Side chains at the interface of a minibinder and a VRR-NUC protein

A loop phenylalanine, accompanied by other nonpolar side chains from a nearby helix and strands, marked the binding site on the target, a VRR-NUC domain-containing protein from Lactobacillus. A 93-residue minibinder faced this site with its first and third helices. All structures and binding effects described here were predicted by computation, and none was measured in an experiment.

Target sequence: MRRVRRKNNLEHQIQSDITAVLRLHRCEVHRMNVGLFYTKDGRRVRTGVEPGFPDLFGVKLDNQKAFMIEVKTPTGKIQPSQINFHHMLMHNNVIHGIARSMDDALKIVDEELVGYGYPDTKDTLWL

Starting binder: SKEKEKELKRLEKAREKLDNNFILLFRIFFFGRGKKKEASAEEAREFFEKFIKKYEDNGGDGDPSIDLYAHIYNTLKFFYKRVERELRELEAQ

Structure prediction before any mutation:
């Protein structure tokens, strides 16, 4: 079992739906959520990335552009660590955004949006 | 020749995007560790090759976050090798 943070059932389902639709939409998609797991010899291993890292990392197969998607429920709040990571992505002009539905995710990827659904980076700097 | 030129341009653009993805993966790796660090695409690939090899040679005893980065890197590497091969074959025509 691998977990760094818990997601509620709705958010997890939205993430699964987004992953599936993007894979059908000619994308390679990877979950960036991390956790604690055990090797065959019983050692605990922590894998993954720091808090605030977007839930999904992907590559468009047609042009090899990378993208990242943070998944939220319709009412989910953006955490300060997520805003900090978003600033790094803005600086690198990376396709990314917050997706609260499959339609959001498709829009981010198809229109190659940068910063979709995040507030102004100037007001949220934590660096 | 016109079709060859169009395909060459497409493959060169694909290589450029994959190079940028290696650089991005490097930045993400160090950002997740509280650091800002820069690398060329080649330096980024060499970095991930070294750490993934050490991790595999040690039976997964290295940095525990490497499994996730190894998966992503190997996916990017697969596409990179394919683009490089296609470029070589096209340029040899």
């Amino acid at each position: 079992m691998r977990r760094v943070r818990r997601k509620n059932n709705l958010e997890h389902q939205i993430q699964s739906d987004i992953t599936a639709v993007l894979r059908l939409h000619r994308c390679e998609v990877h979950r960036m959520n991390v956790g604690l797991f055990y090797t065959k010899d019983g050692r605990r291993v922590r894998t993954g990335v720091e808090p605030g890292f977007p839930d999904l990392f992907g590559v468009k197969l047609d042009n090899q552009k990378a993208f990242m998607i943070e998944v939220k429920t319709p009412t989910g709040k953006i955490q300060p660590s997520q805003i900090n990571f978003h600033h790094m992505l803005m600086h690198n002009n990376v396709i990314h955004g917050i997706a609260r539905s499959m339609d959001d995710a498709l829009k981010i990827v198809d229109e190659e949006l940068v910063g979709y659904g995040y507030p102004d980076t100037k007001d949220t700097l934590w660096l | 020749s016109k079709e060859k030129e169009k395909e060459l341009k497409r493959l060169e653009k694909a290589r450029e995007k994959l190079d940028n993805n290696f650089i991005l993966l490097f930045r993400i790796f160090f950002f997740g560790r509280g650091k800002k660090k820069e690398a060329s695409a080649e330096e980024a690939r060499e970095f991930f090759e070294k750490f993934i090899k050490k991790y595999e040679d040690n039976g997964g005893d290295g940095d525990p976050s490497i499994d996730l980065y190894a998966h992503i890197y190997n996916t990017l590497k697969f596409f990179y090798k394919r683009v490089e091969r296609e470029l070589r074959e096209l340029e040899a025509q």

Each design was made from the best binder so far, called the reference, and compared with it. Mutations always refer to the binder.

When L24→F was modeled, the complex was destabilized. In the starting binder, this first-helix leucine rested against target V94. The variant could not be placed reliably, so a poor fit for the larger ring was only a possible explanation.

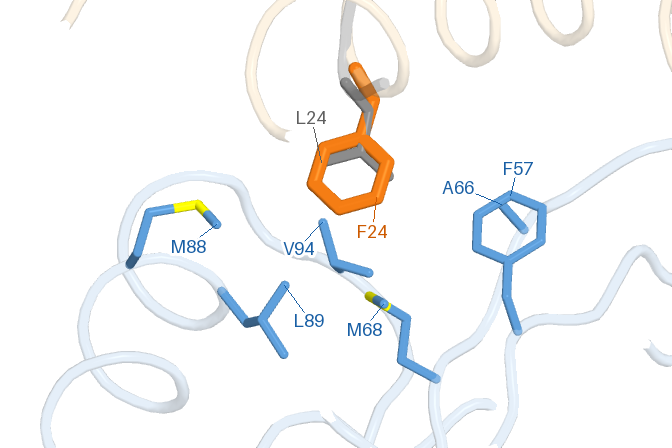
L24→F near target M68, L89 and V94, with the old side chain gray, the new one orange and target residues blue. Throughout, dashed lines are the polar contacts of just the one model drawn; the text follows the consensus of the predictions, so the two can differ.

F78→R was predicted to make little difference to binding. The third-helix phenylalanine had no steady partner, whereas arginine formed a salt bridge with target E28. Pairing the charges brought no evident gain here, and the reference stayed the same.

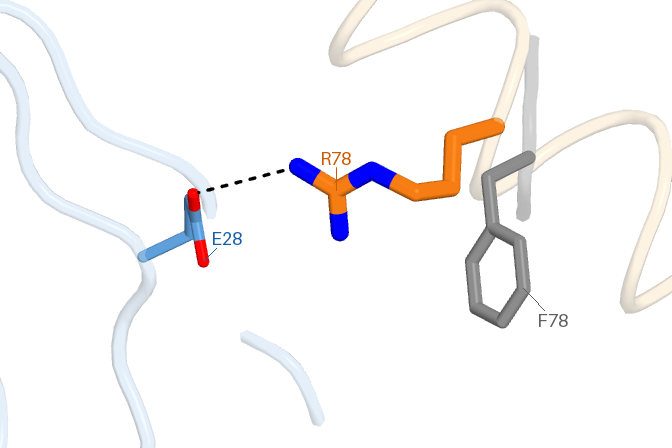
F78→R beside target E28.

With S65→L in place, the target was predicted to be engaged less well than by the reference. The small third-helix serine lay against target G48. Leucine may have been too bulky so close to the loop's backbone, although its position was too uncertain to tell.

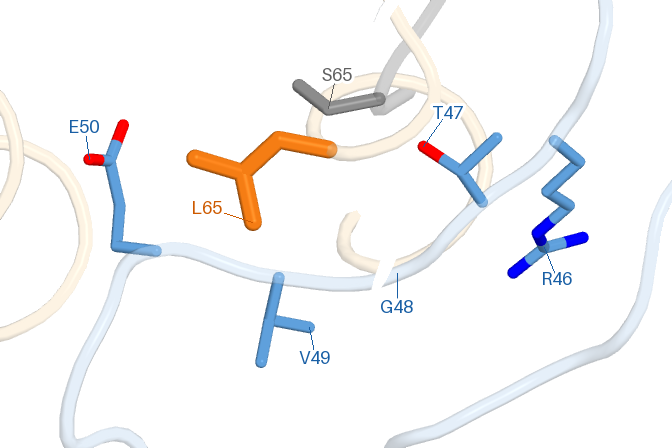
S65→L with target residues R46 through E50.

With R27→E in place, the binder roughly matched the reference in the predictions. Both side chains hydrogen-bonded from the first helix to target N92, whose amide can donate or accept and so plausibly tolerated either charge. The reference kept its arginine.

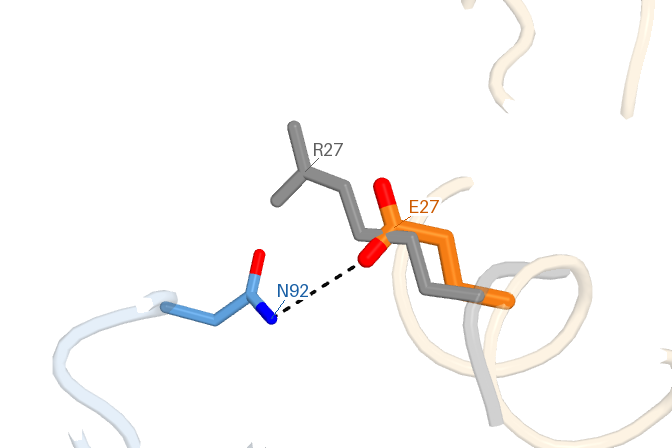
R27→E beside target N92.

Predicted affinity for the G32→M variant went up sharply. Glycine, on the first helix, had only grazed target E50, while methionine lay against E50, P51 and F85. Its long, flexible, nonpolar side chain probably filled space between the target's loop and helix. The binder also shifted: its R33 gained a salt bridge with target E50 and its L68 reached target F53, while its I28 left target F53 and M68. This design became the reference.

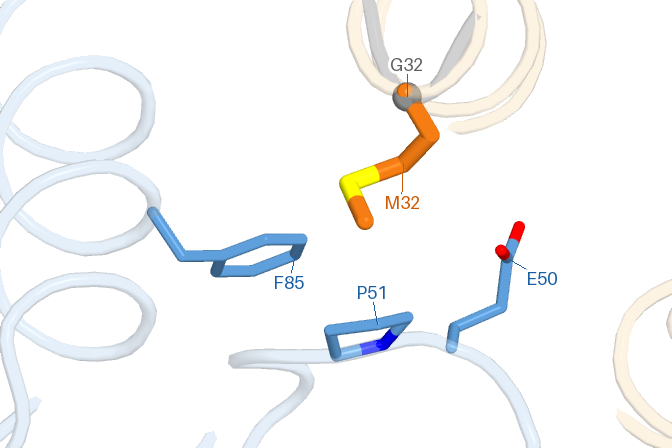
G32→M with target E50, P51 and F85, the old binder laid onto the new pose.

Modeling N21→F gave a much less stable complex. The first-helix asparagine had hydrogen-bonded to the backbone of target Q64, and phenylalanine traded that bond for contact with target F57, A66 and M68. The nonpolar contact apparently could not make up for depriving a backbone group of its polar partner.

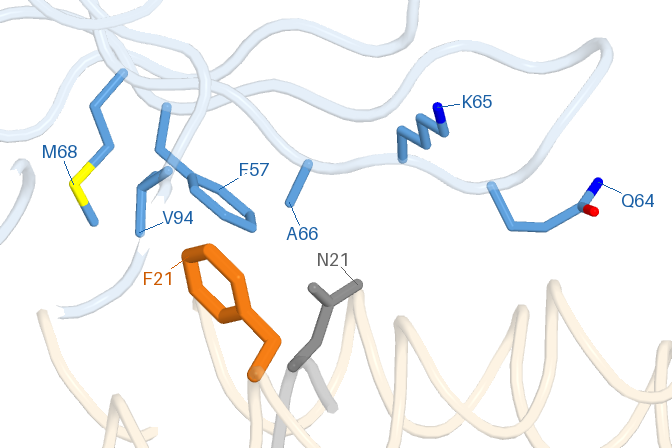
N21→F among target F57, Q64, A66 and M68.

F31→N was predicted to impair binding severely. Both residues touched target M88 from the first helix, but a small polar amide probably covered that greasy side chain far less well than an aromatic ring. Keeping a contact did not mean keeping its value.

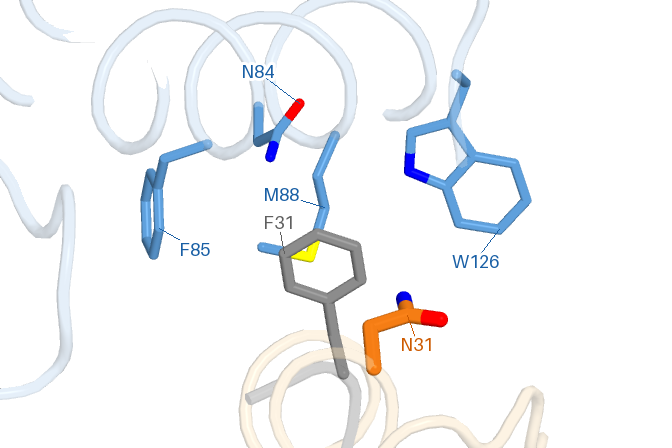
F31→N near target N84, F85 and M88.

With L24→I in place, modeled engagement of the target was weaker than with the reference. Leucine by now touched target N92 as well as V94, and isoleucine did the same. These contacts did not explain the loss, though branching nearer the backbone may have suited the helix or the site less well.

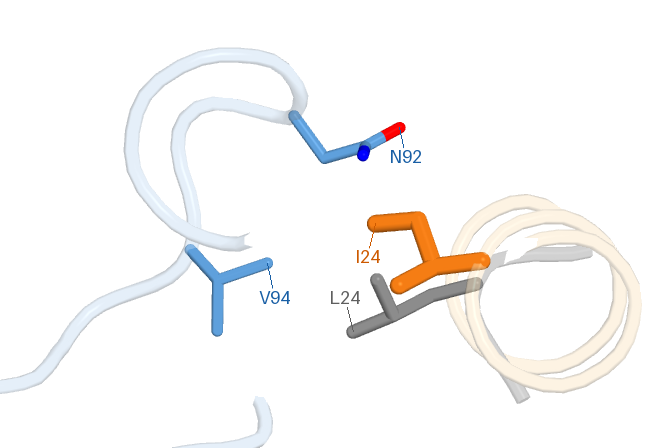
L24→I beside target N92 and V94.

Carrying both I28→Y and M32→Y, the binder fell far short of the reference in predicted binding. Binder I28 had lain against target F85 and M88, and binder M32 against target E50, P51 and F85. No dependable arrangement emerged for the tyrosines. Crowding on this face of the first helix was plausible, but the design could not separate the two mutations.

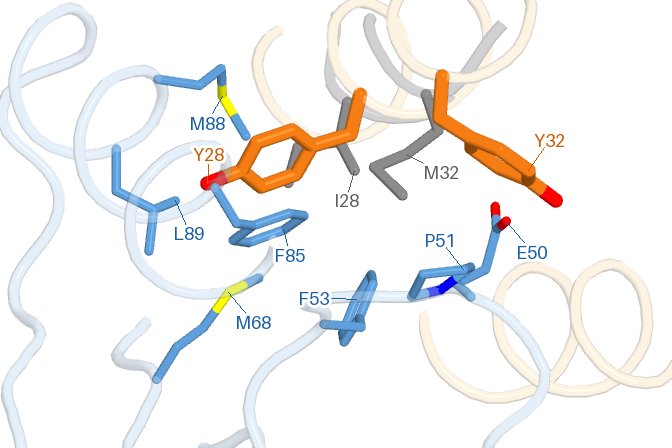
I28→Y and M32→Y near target P51, F53, F85 and M88, the variant laid onto the earlier design's pose.

Predicted affinity for the variant with D67→Q and Y69→A went down steeply. On the third helix, D67 had touched target V45 and hydrogen-bonded to the backbone of target R46, while Y69 had hydrogen-bonded to target E50. The variant's placement was uncertain, and either mutation, or both, might have loosened the hold on this stretch.

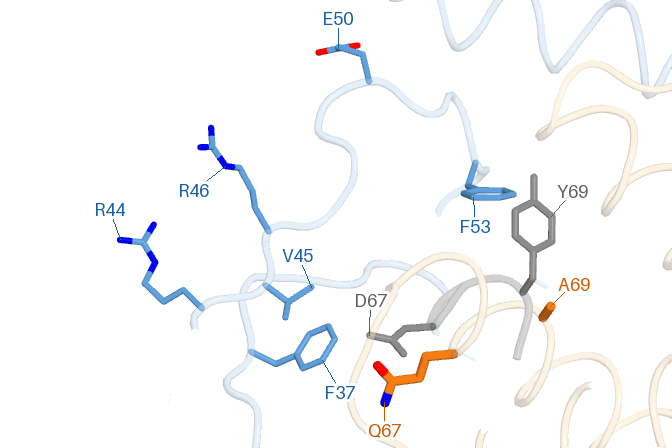
D67→Q and Y69→A with target V45, R46 and E50.

When L68→I and L87→E were modeled together, the complex was strongly destabilized. Both lay on the third helix, where position 87 had no steady target contact before or after. Position 68 moved from target E50 and F53 to target M32 and G48, and in the shifted pose binder Y69 lost its hydrogen bond to target E50. That cast suspicion on the isoleucine, though an indirect effect of the glutamate remained possible.

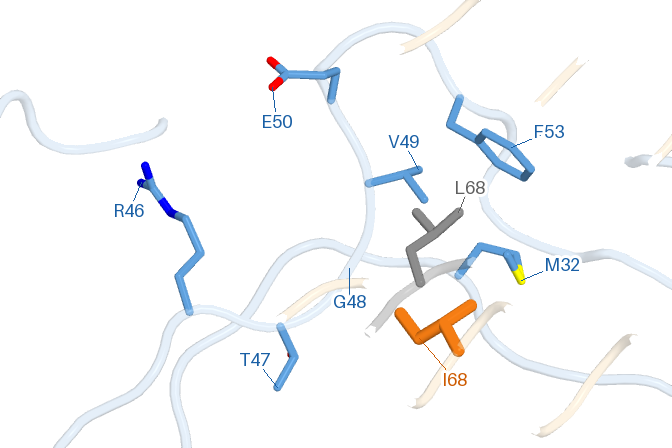
L68→I among target M32, G48, E50 and F53.

F78→R, now made in the binder carrying M32, was predicted to improve binding. As before, arginine replaced an unengaged phenylalanine and formed a salt bridge with target E28, and this time binder F79 also reached target V59. The pose adopted after G32→M may have made the same charge pair more useful. This design became the reference.

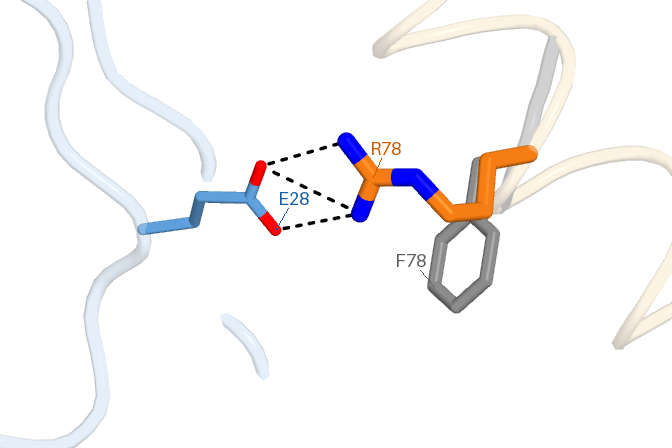
F78→R and target E28.

With M32→K in place, the target was engaged far more weakly in the predictions. Lysine kept methionine's contacts with target E50 and F85 and hydrogen-bonded to the backbone of P51 instead of resting against that residue. The cost of partly burying a charge beside F85 probably outweighed the new bond.

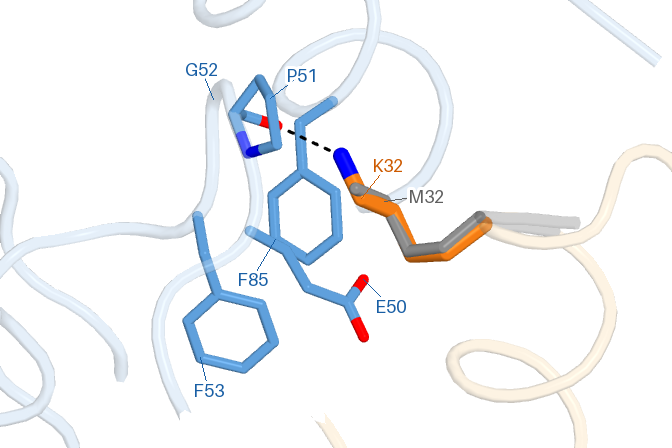
M32→K near target E50, P51 and F85.

The binder bearing L18→R was predicted to underperform the reference by a wide margin. Leucine, on the first helix, had sat against target Q64, which arginine hardly reached. A compact nonpolar side chain seemed to cover this spot better than a long, charged one that favors water.

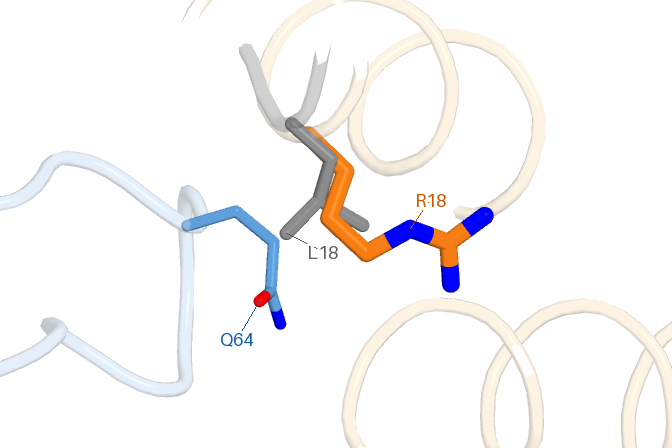
L18→R beside target Q64.

Predicted affinity for the variant with K17→N and R27→K went up. On the first helix, K17 had touched target Q64 and K65, whereas asparagine stayed against K65 and hydrogen-bonded to the backbone of target N63. Lysine at 27 preserved the bond to target N92. Elsewhere, binder N21 gained a hydrogen bond to the backbone of target A66, and binder I28 regained target M68. Backbone bonding and the removal of a positive charge near K65 may have helped, but neither mutation was tested alone. Both entered the reference.

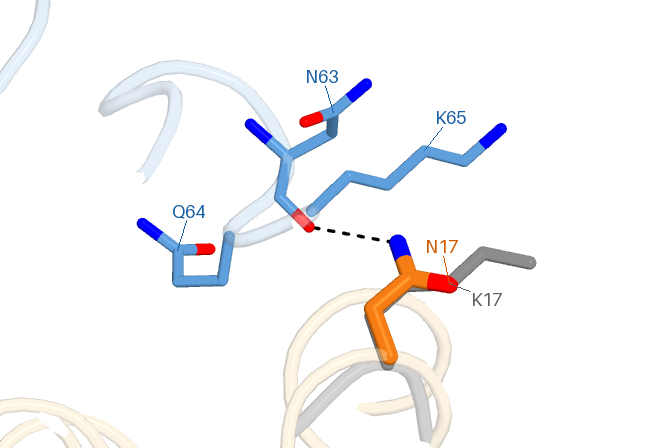
K17→N with target N63, Q64 and K65.

When M32→Y was modeled alone, the stability of the complex was about unchanged. Tyrosine kept methionine's contacts with target E50, P51 and F85 and hydrogen-bonded to the backbone of P51 and F53, while contacts elsewhere lapsed, including binder I28 with target M68. This tolerance suggested that the earlier double tyrosine design had suffered from I28→Y or from the combination, although the reference had since changed. Methionine was retained.

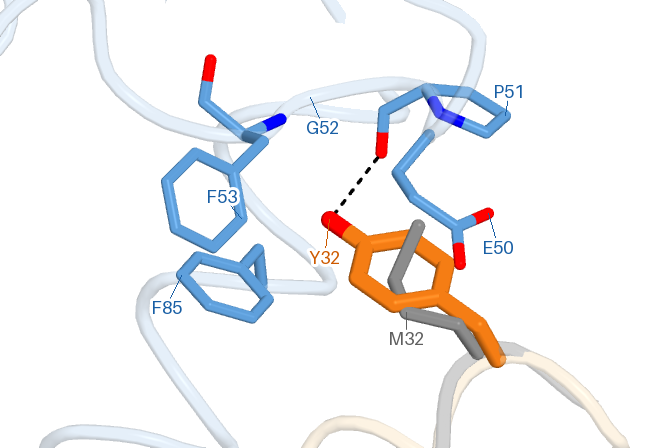
M32→Y near target E50, P51, F53 and F85.

D67→N made no appreciable difference to predicted binding. Aspartate in this reference formed a salt bridge with target R46. Asparagine gave that up but kept the hydrogen bond to the R46 backbone and the contact with target V45, suggesting that the charge was dispensable. The mutation was not carried forward.

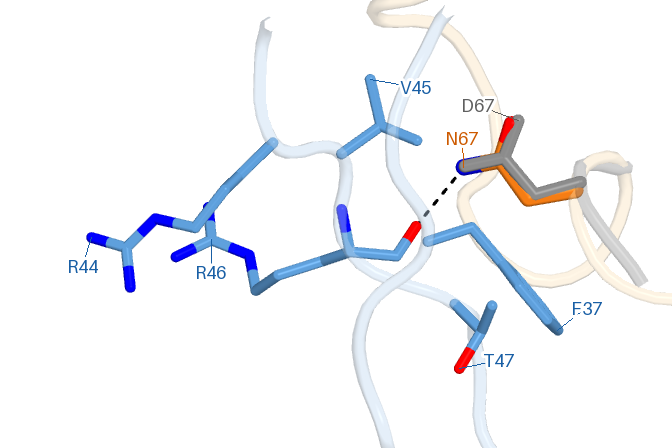
D67→N beside target V45 and R46.

The best design overall combined K17→N, R27→K, G32→M and F78→R. It ranked far above the start in predicted binding, and its interface was modeled with confidence.

Final binder: SKEKEKELKRLEKARENLDNNFILLFKIFFFMRGKKKEASAEEAREFFEKFIKKYEDNGGDGDPSIDLYAHIYNTLKRFYKRVERELRELEAQ

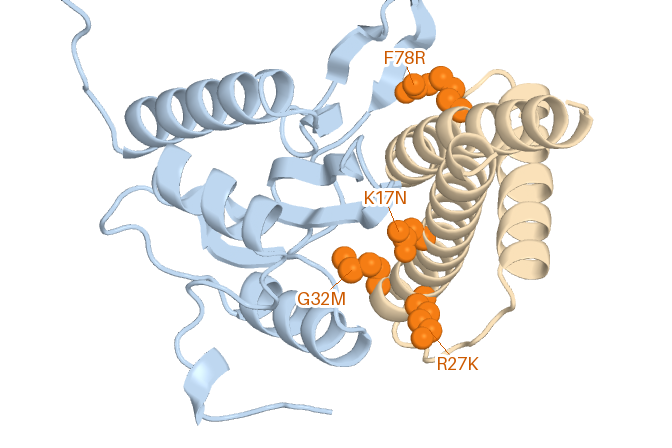
The whole final complex, with the target pale blue, the binder pale orange and side chains that differ from the start as orange spheres.

Taken together, the predictions favored a first helix that covered the target's nonpolar surface around P51, F53, F85 and M88, using I28, F31 and a large uncharged residue, methionine or tyrosine, at binder position 32. They preferred leucine at binder positions 18 and 24, and asparagine at 21 to bond with the target backbone. Binder N17 and K27 were favored as a pair, although position 27 also tolerated a negative charge.

On the third helix, the favored binder kept a small serine at 65, aspartate or asparagine at 67 for the backbone of target R46, and L68 and Y69 against the target loop around E50, though those last two were changed only in double mutants. Arginine at 78, facing target E28, helped once position 32 was filled. The predictions argued against bulky nonpolar residues at binder positions 21 and 65, phenylalanine or isoleucine at 24, a small polar residue at 31, and positive charge at 18 or 32.